Client: A histidine sits on a strand beside two glutamates in this site on a Secretion system C-terminal sorting domain-containing protein from a Porphyromonadaceae bacterium. What does a nanobody need there?

The target is: MCVAFLFSAFSVEKSEEIKFDYQDKIALSREGGTTRSGSPITVEAENTREELTLHIQNYTGAATVEISGGRTFRRVNFDVQGEAVEVINIATLRAGTYTLRVILDSETYVGILTQRQYGR

The starting nanobody, numbered sequentially like the target, is: QVQLQESGGGLVQPGGSLRLSCAASGLISSAYQMSWYRQAPGKERELVATTMSSFGKIQYADSVKGRFTISRDNAKNTVSLQMNSLKPEDTAVYYCNLLVYREGGTPDYWGQGTQVTVSS

Co-folded model of the target and the binder:
Amino acid sequence: MCVAFLFSAFSVEKSEEIKFDYQDKIALSREGGTTRSGSPITVEAENTREELTLHIQNYTGAATVEISGGRTFRRVNFDVQGEAVEVINIATLRAGTYTLRVILDSETYVGILTQRQYGR
Amino acid sequence: QVQLQESGGGLVQPGGSLRLSCAASGLISSAYQMSWYRQAPGKERELVATTMSSFGKIQYADSVKGRFTISRDNAKNTVSLQMNSLKPEDTAVYYCNLLVYREGGTPDYWGQGTQVTVSS
């Protein structure tokens, strides 16, 4: 609510009143840009400056998350048992845009991760 | 250290209302799940309602759907449970649970509980 009129652009102070953090939603598309009707798998992603959060549902198997851009490449592997929430620390990424890939056994999801500069 | 404090319990007549609150303090990741559980004397603790910090996910036990509403107040770092149309079978100690998703683990935390008694 108060975030909507937002804060002067120059504030570097963190408010103690914001404990339930504000997150950027990441739009994910299956690789190739097609929508497959009837797929039960859902993959959602959001990030703050510090953390990338993924929520995977209706899937059991291995998952790989890749973040790439410029000279940066990061890969995280984990297993999913029907549902998982995975958190990846991204505080060390420089400001900019990165390709986010979420690779599941039969499907790959792609989106853009935006790392914000301090004070934005 | 993360700490949880419940409040708002009490004695109420059937058909009445109460609002429970759970205040969280400490450094919390941007990805978490906050839930209300309840335990009646001689019974197992059961999930009542849950809300996820990301993705807008909310779930209720069937026995409380339509009567109870879980909500977050980001400005006060609290999660509340509005309980309407209370019945004697809602009598229990109500507990707040916070599940924090972190790289490397998923710790959870419990409050000490608040008593709700529905009796004529």

Consultant: Every structure and binding effect here is computed by a predictive model, not measured. Initially, the binder's CDR2 lies over that histidine, target H55, while CDR1 meets target E51 and CDR3 reaches target V85 and N89.

Client: What does Y32G/S54T/F55H do?

Consultant: Y32 in CDR1 has no stable contact. In CDR2, S54 hydrogen-bonds to target Q23, and F55 rests against target E44, A45, E46, T53 and H55. Predicted affinity is far lower, with no reliable pose. Histidine may cover that patch poorly, but the three mutations cannot be separated.

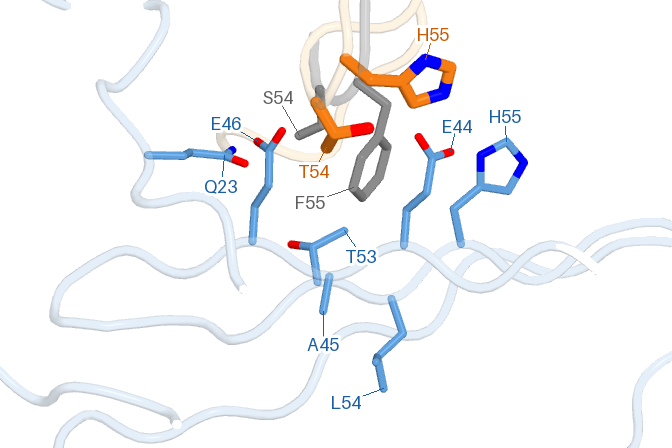
F55H and S54T overlaid on the earlier pose near target Q23, E46 and H55, with old side chains gray, new ones orange and target residues blue. In every panel, a dashed line is a polar contact in that particular model; a bond that most other predictions lack is treated as absent in the text.

Client: And S30R/S54V/K57R?

Consultant: S30 in CDR1 hydrogen-bonds to target Q23 and E51, and S54 to Q23. K57 in CDR2 salt-bridges target E44 and touches H55. The mutant ranks about the same, so the start remains the current lead. R30 meets target F20, V54 meets E46, and R57 keeps the bridge and bonds to target Q57. These gains may offset the lost hydrogen bonds and binder A31's lost contact with target T53.

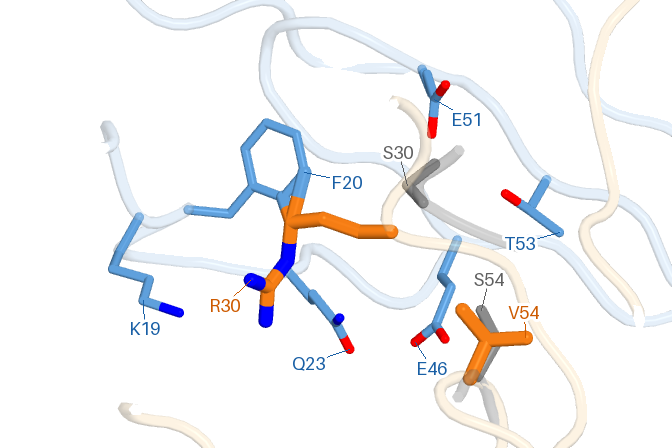
S30R and S54V near target F20, Q23 and E46, with the old binder overlaid on the new pose.

Client: How about I28R/E103Q/G105T?

Consultant: I28 in CDR1 and G105 in CDR3 make no lasting contact, while E103 hydrogen-bonds to the backbone of target N89. The mutant ranks better and becomes the current lead. Q103 keeps that bond, the other two remain free, and the pose shifts, costing binder S29 its bond to target E51. Added positive charge may suit this acidic site, though contacts don't explain the gain.

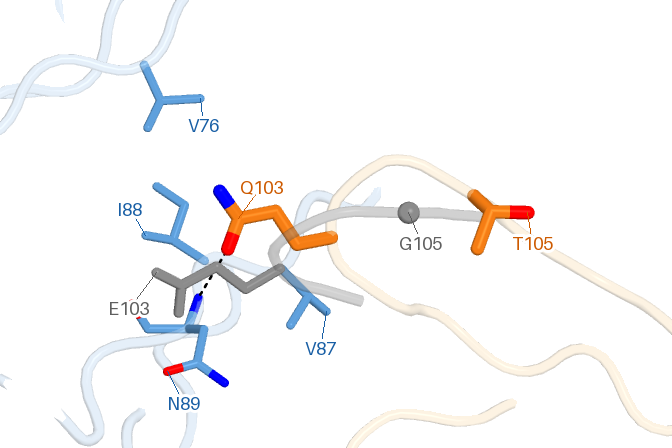
E103Q and G105T near target V87, I88 and N89.

Client: What happens with F55R/I58M/Q103L?

Consultant: F55 covers its patch, now including target L54, I58 in CDR2 is uninvolved, and Q103 bonds to target N89. The modelled interaction gets much weaker, and no dependable pose emerges. Losing the ring or the glutamine's hydrogen bond could be responsible.

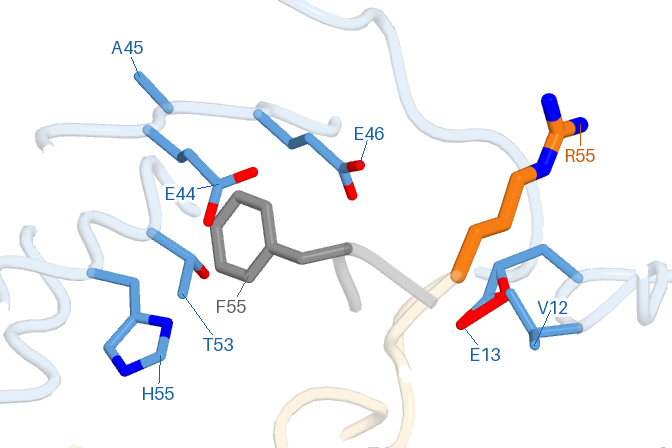
F55R overlaid on the earlier pose near target E44, E46 and H55.

Client: And G56L alone?

Consultant: G56, beside F55, has no persistent target contact. The mutant ranks worse. Leucine finds no partner and the pose shifts, so its greasy bulk may disturb the loop.

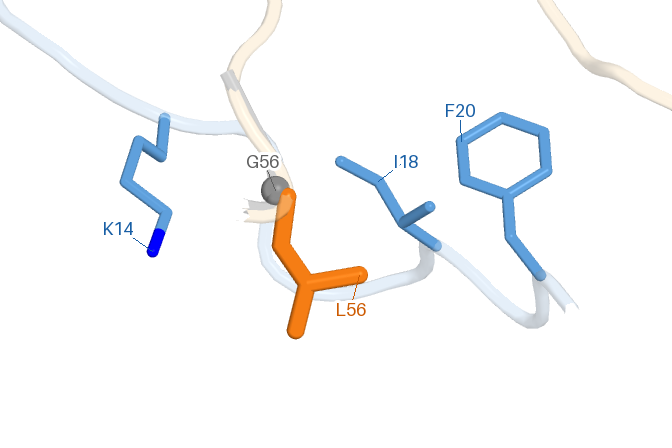
G56L near target K14, I18 and F20, with the old binder overlaid on the new pose.

Client: What about F55L/G56W/Q59W?

Consultant: Of these CDR2 residues, only F55 engages the target, around E46 and H55. The combination is predicted to be severely damaging, leaving no credible pose. Leucine lacks the flat ring, and two tryptophans may crowd the loop.

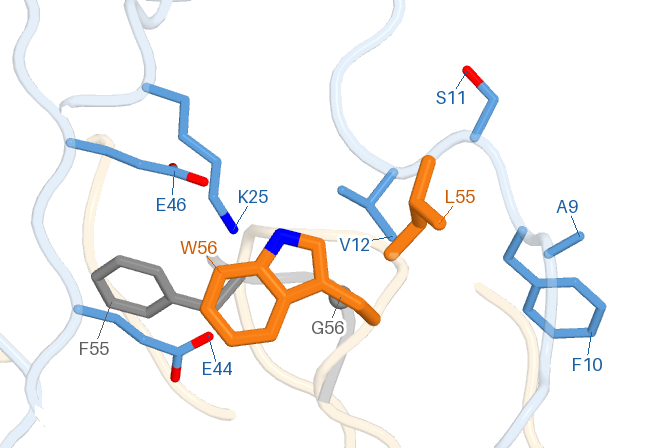
F55L and G56W overlaid on the earlier pose near target V12, E44 and E46.

Client: How does S53R/F55Y/Y101R fare?

Consultant: S53 in CDR2 grazes target Q23, F55 occupies its patch, and Y101 in CDR3 leans on target V85. It ranks far lower, without a trustworthy pose. Altering two hydrophobic contacts together may be too much.

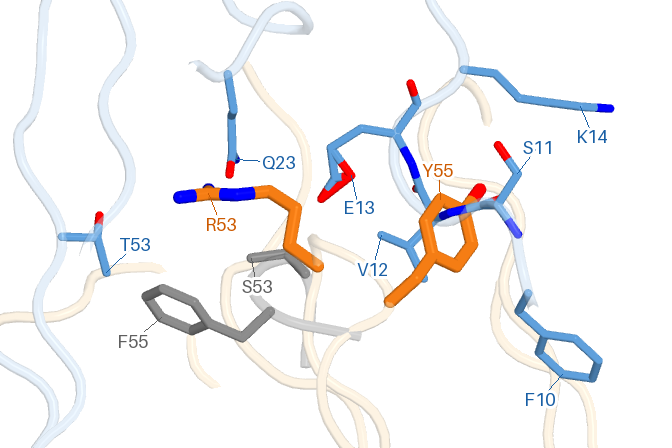
F55Y and S53R overlaid on the earlier pose near target Q23 and T53.

Client: And R28K/K57R/T106I?

Consultant: R28 and CDR3's T106 have no regular partners, while K57 pairs with target E44 and touches H55. Predicted affinity is much lower, and the placement is uncertain. K57R appeared earlier in a tolerated mutant, so the other mutations or the changed background may matter. Contacts cannot say.

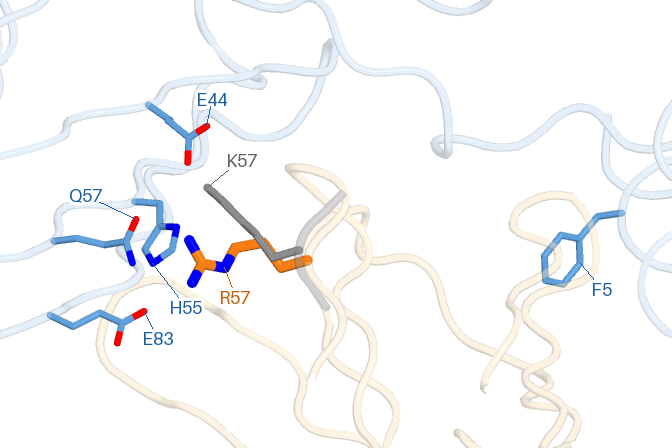
K57R near target E44, H55 and Q57.

Client: What of K57M/Q59M/R102M?

Consultant: K57 supplies the bridge to target E44, Q59 is free, and R102 in CDR3 brushes target V87. The modelled interaction gets weaker. In a different pose, M57 skims target V12 and H55, M59 meets F7 and V12, and M102 still brushes V87. Greasy contacts apparently fail to replace the salt bridge and two positive charges.

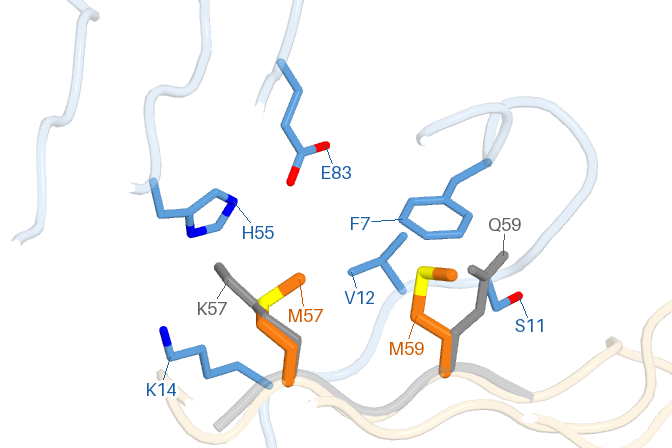
K57M and Q59M near target F7, V12 and H55, with the old binder overlaid on the new pose.

Client: And S30Y/Q33T/G56D?

Consultant: S30 hydrogen-bonds to target Q23 and E51; CDR1's Q33 and G56 lack steady partners. This is predicted to be advantageous and becomes the current lead. The pose shifts and binder S54 loses target Q23, but Y30 lies against target F20, Q23 and T48, hydrogen-bonding to Q23 and E46. Tyrosine's ring and hydroxyl plausibly help, since T33 and D56 stay unengaged, though no mutant isolates it.

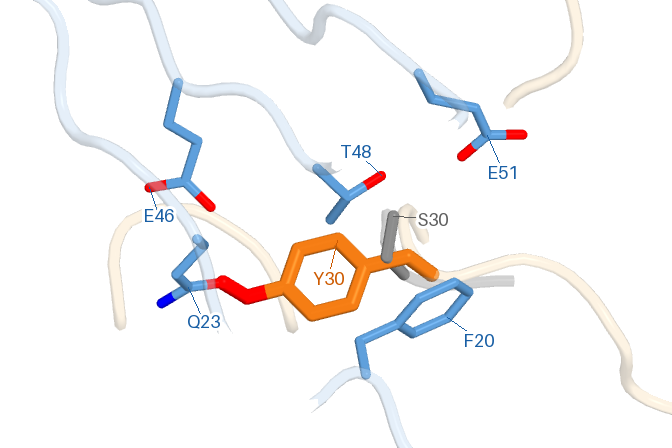
S30Y near target F20, Q23, E46 and T48.

Client: What does S29L/Y30L/F55Y give?

Consultant: S29 in CDR1 lightly touches target F20 and E51, Y30 holds its new contacts, and F55 covers the strands. The mutant ranks far worse and has no convincing pose. Both aromatic contacts change, so either could be the cause.

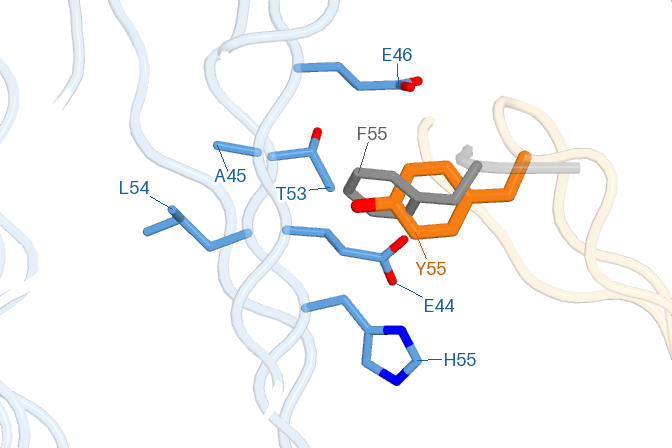
F55Y overlaid on the earlier pose near target E44, E46, T53 and H55.

Client: And L27N/R28G/Y30K, all in CDR1?

Consultant: L27 grazes target E17, R28 grazes I18 and F20, and Y30 sits against F20, Q23 and T48. Predicted affinity is lower. The pose shifts, N27 and G28 lose touch, and K30 salt-bridges target E50. One charge pair seems a poor exchange for broad packing.

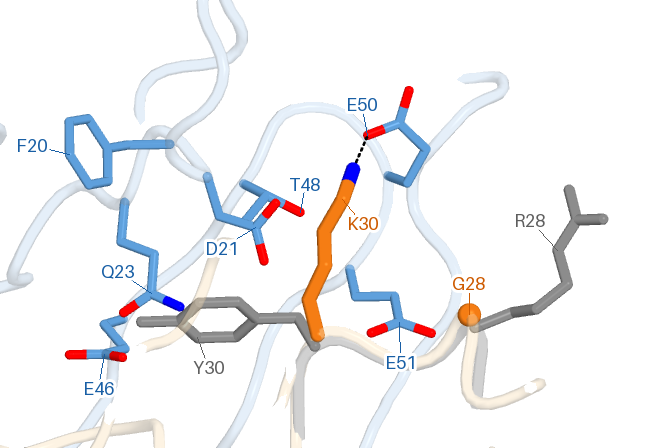
Y30K and R28G near target F20, Q23 and E50.

Client: How about V100E?

Consultant: V100 in CDR3 has no consistent target contact. The mutant ranks higher and becomes the current lead. E100 has none either, but binder Y30 trades its hydrogen bonds with target Q23 and E46 for contacts with I18 and K19, including a bond to K19's backbone. The benefit is probably indirect, and it shows that added negative charge can be acceptable here.

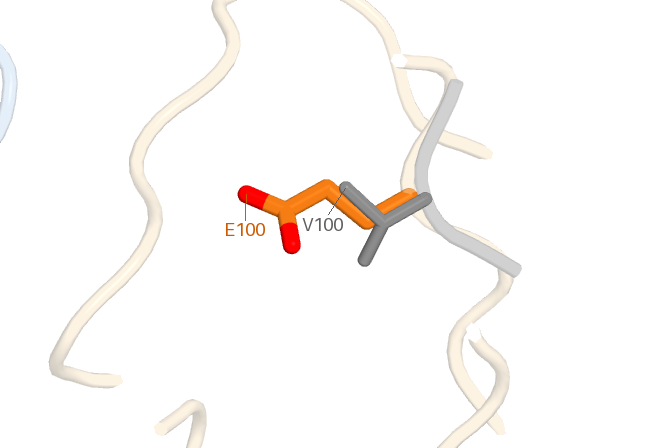
V100E, with no target residue close enough to draw.

Client: And A31G?

Consultant: A31 in CDR1 rests on target T53. Removing its methyl is predicted to be highly damaging. G31 only skims target E51 and the pose shifts. Binder Y101 gains target V87, but Y30 loses I18, S54 its bond to E46, and Q103 its contact with V87. The methyl may seat the binder, or glycine may loosen the loop.

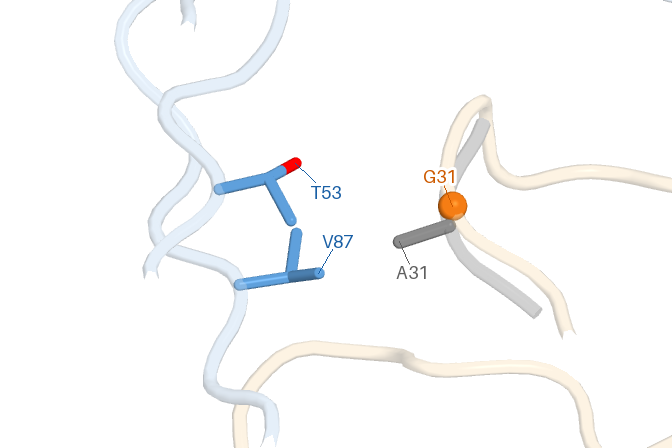
A31G near target T53 and V87.

Client: What about F55Y by itself?

Consultant: F55 spans target E44 to E46 and T53 to H55. The modelled interaction gets far weaker, with no reliable pose. One added hydroxyl is enough, suggesting a snug patch with little room for a polar tip.

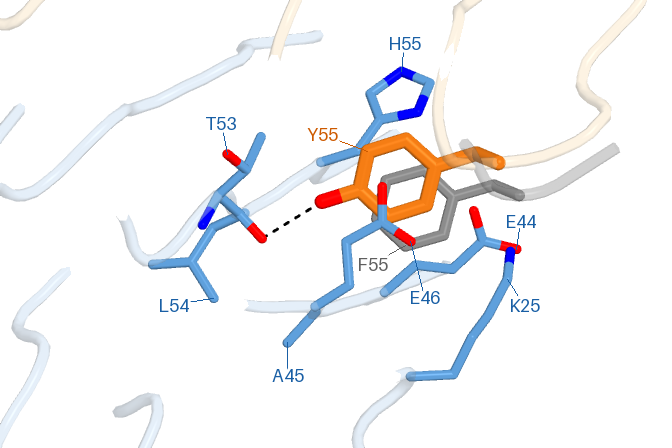
F55Y near target E44, A45, E46, T53, L54 and H55.

Client: And Y30M/F55Q/Q103T?

Consultant: Y30 contacts target I18, K19, F20, T48, E50 and E51, F55 fills its patch, and Q103 lies along target V87 and I88 while bonding to N89. The mutant ranks much lower and finds no dependable placement. Contacts in all three loops are altered, so the blame cannot be divided.

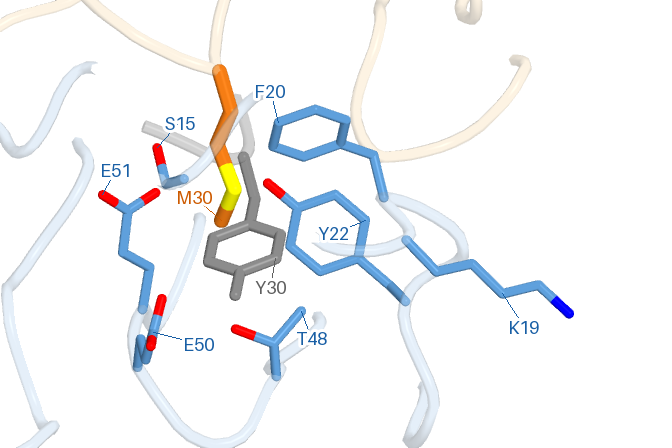
Y30M near target K19, F20, T48 and E50.

Client: What happens with R28L/M52W/F55T?

Consultant: R28 brushes target E16, I18 and E51, M52 in CDR2 brushes target H55 and V85, and F55 covers the strands. Predicted affinity is far lower, again without a credible pose. Threonine is probably too small to replace the ring, and tryptophan may crowd it.

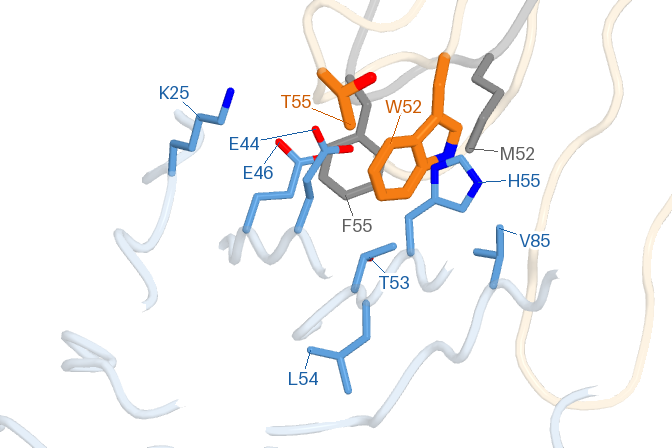
F55T and M52W near target E46, H55 and V85.

Client: Which design comes out best overall?

Consultant: The one carrying I28R/S30Y/Q33T/G56D/V100E/E103Q/G105T. It ranks far better than the start, with a moderately confident predicted interface.

Its sequence is: QVQLQESGGGLVQPGGSLRLSCAASGLRSYAYTMSWYRQAPGKERELVATTMSSFDKIQYADSVKGRFTISRDNAKNTVSLQMNSLKPEDTAVYYCNLLEYRQGTTPDYWGQGTQVTVSS

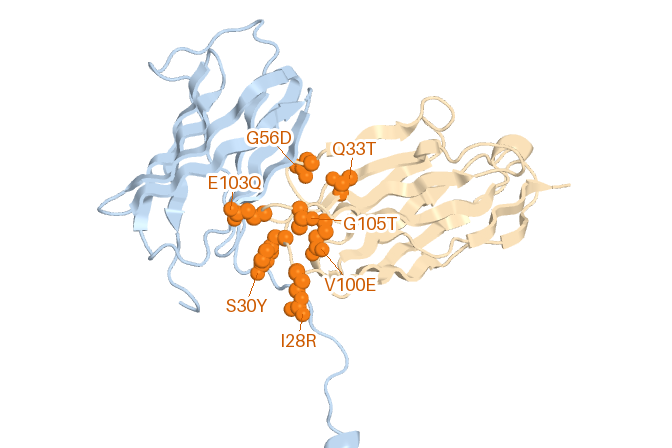
The final complex, with the target pale blue, the binder pale orange and side chains differing from the start as orange spheres.

Client: So what does this target want from a binder?

Consultant: The predictions favor phenylalanine at binder position 55, over target E44 to E46 and T53 to H55. Every mutant replacing it ranks far worse, though only tyrosine appears alone. They favor alanine at 31 against target T53, and designs with tyrosine at 30 beside F20 and a positive side chain at 57 facing E44. Supporting contacts come from binder S29 and S54 bonding to target E51 and E46, Y101 on V85, and Q103 reaching N89's backbone. Glutamate at 100 helps without touching the target. The predictions discourage glycine at 31, leucine at 56 and even one extra hydroxyl on the ring at 55.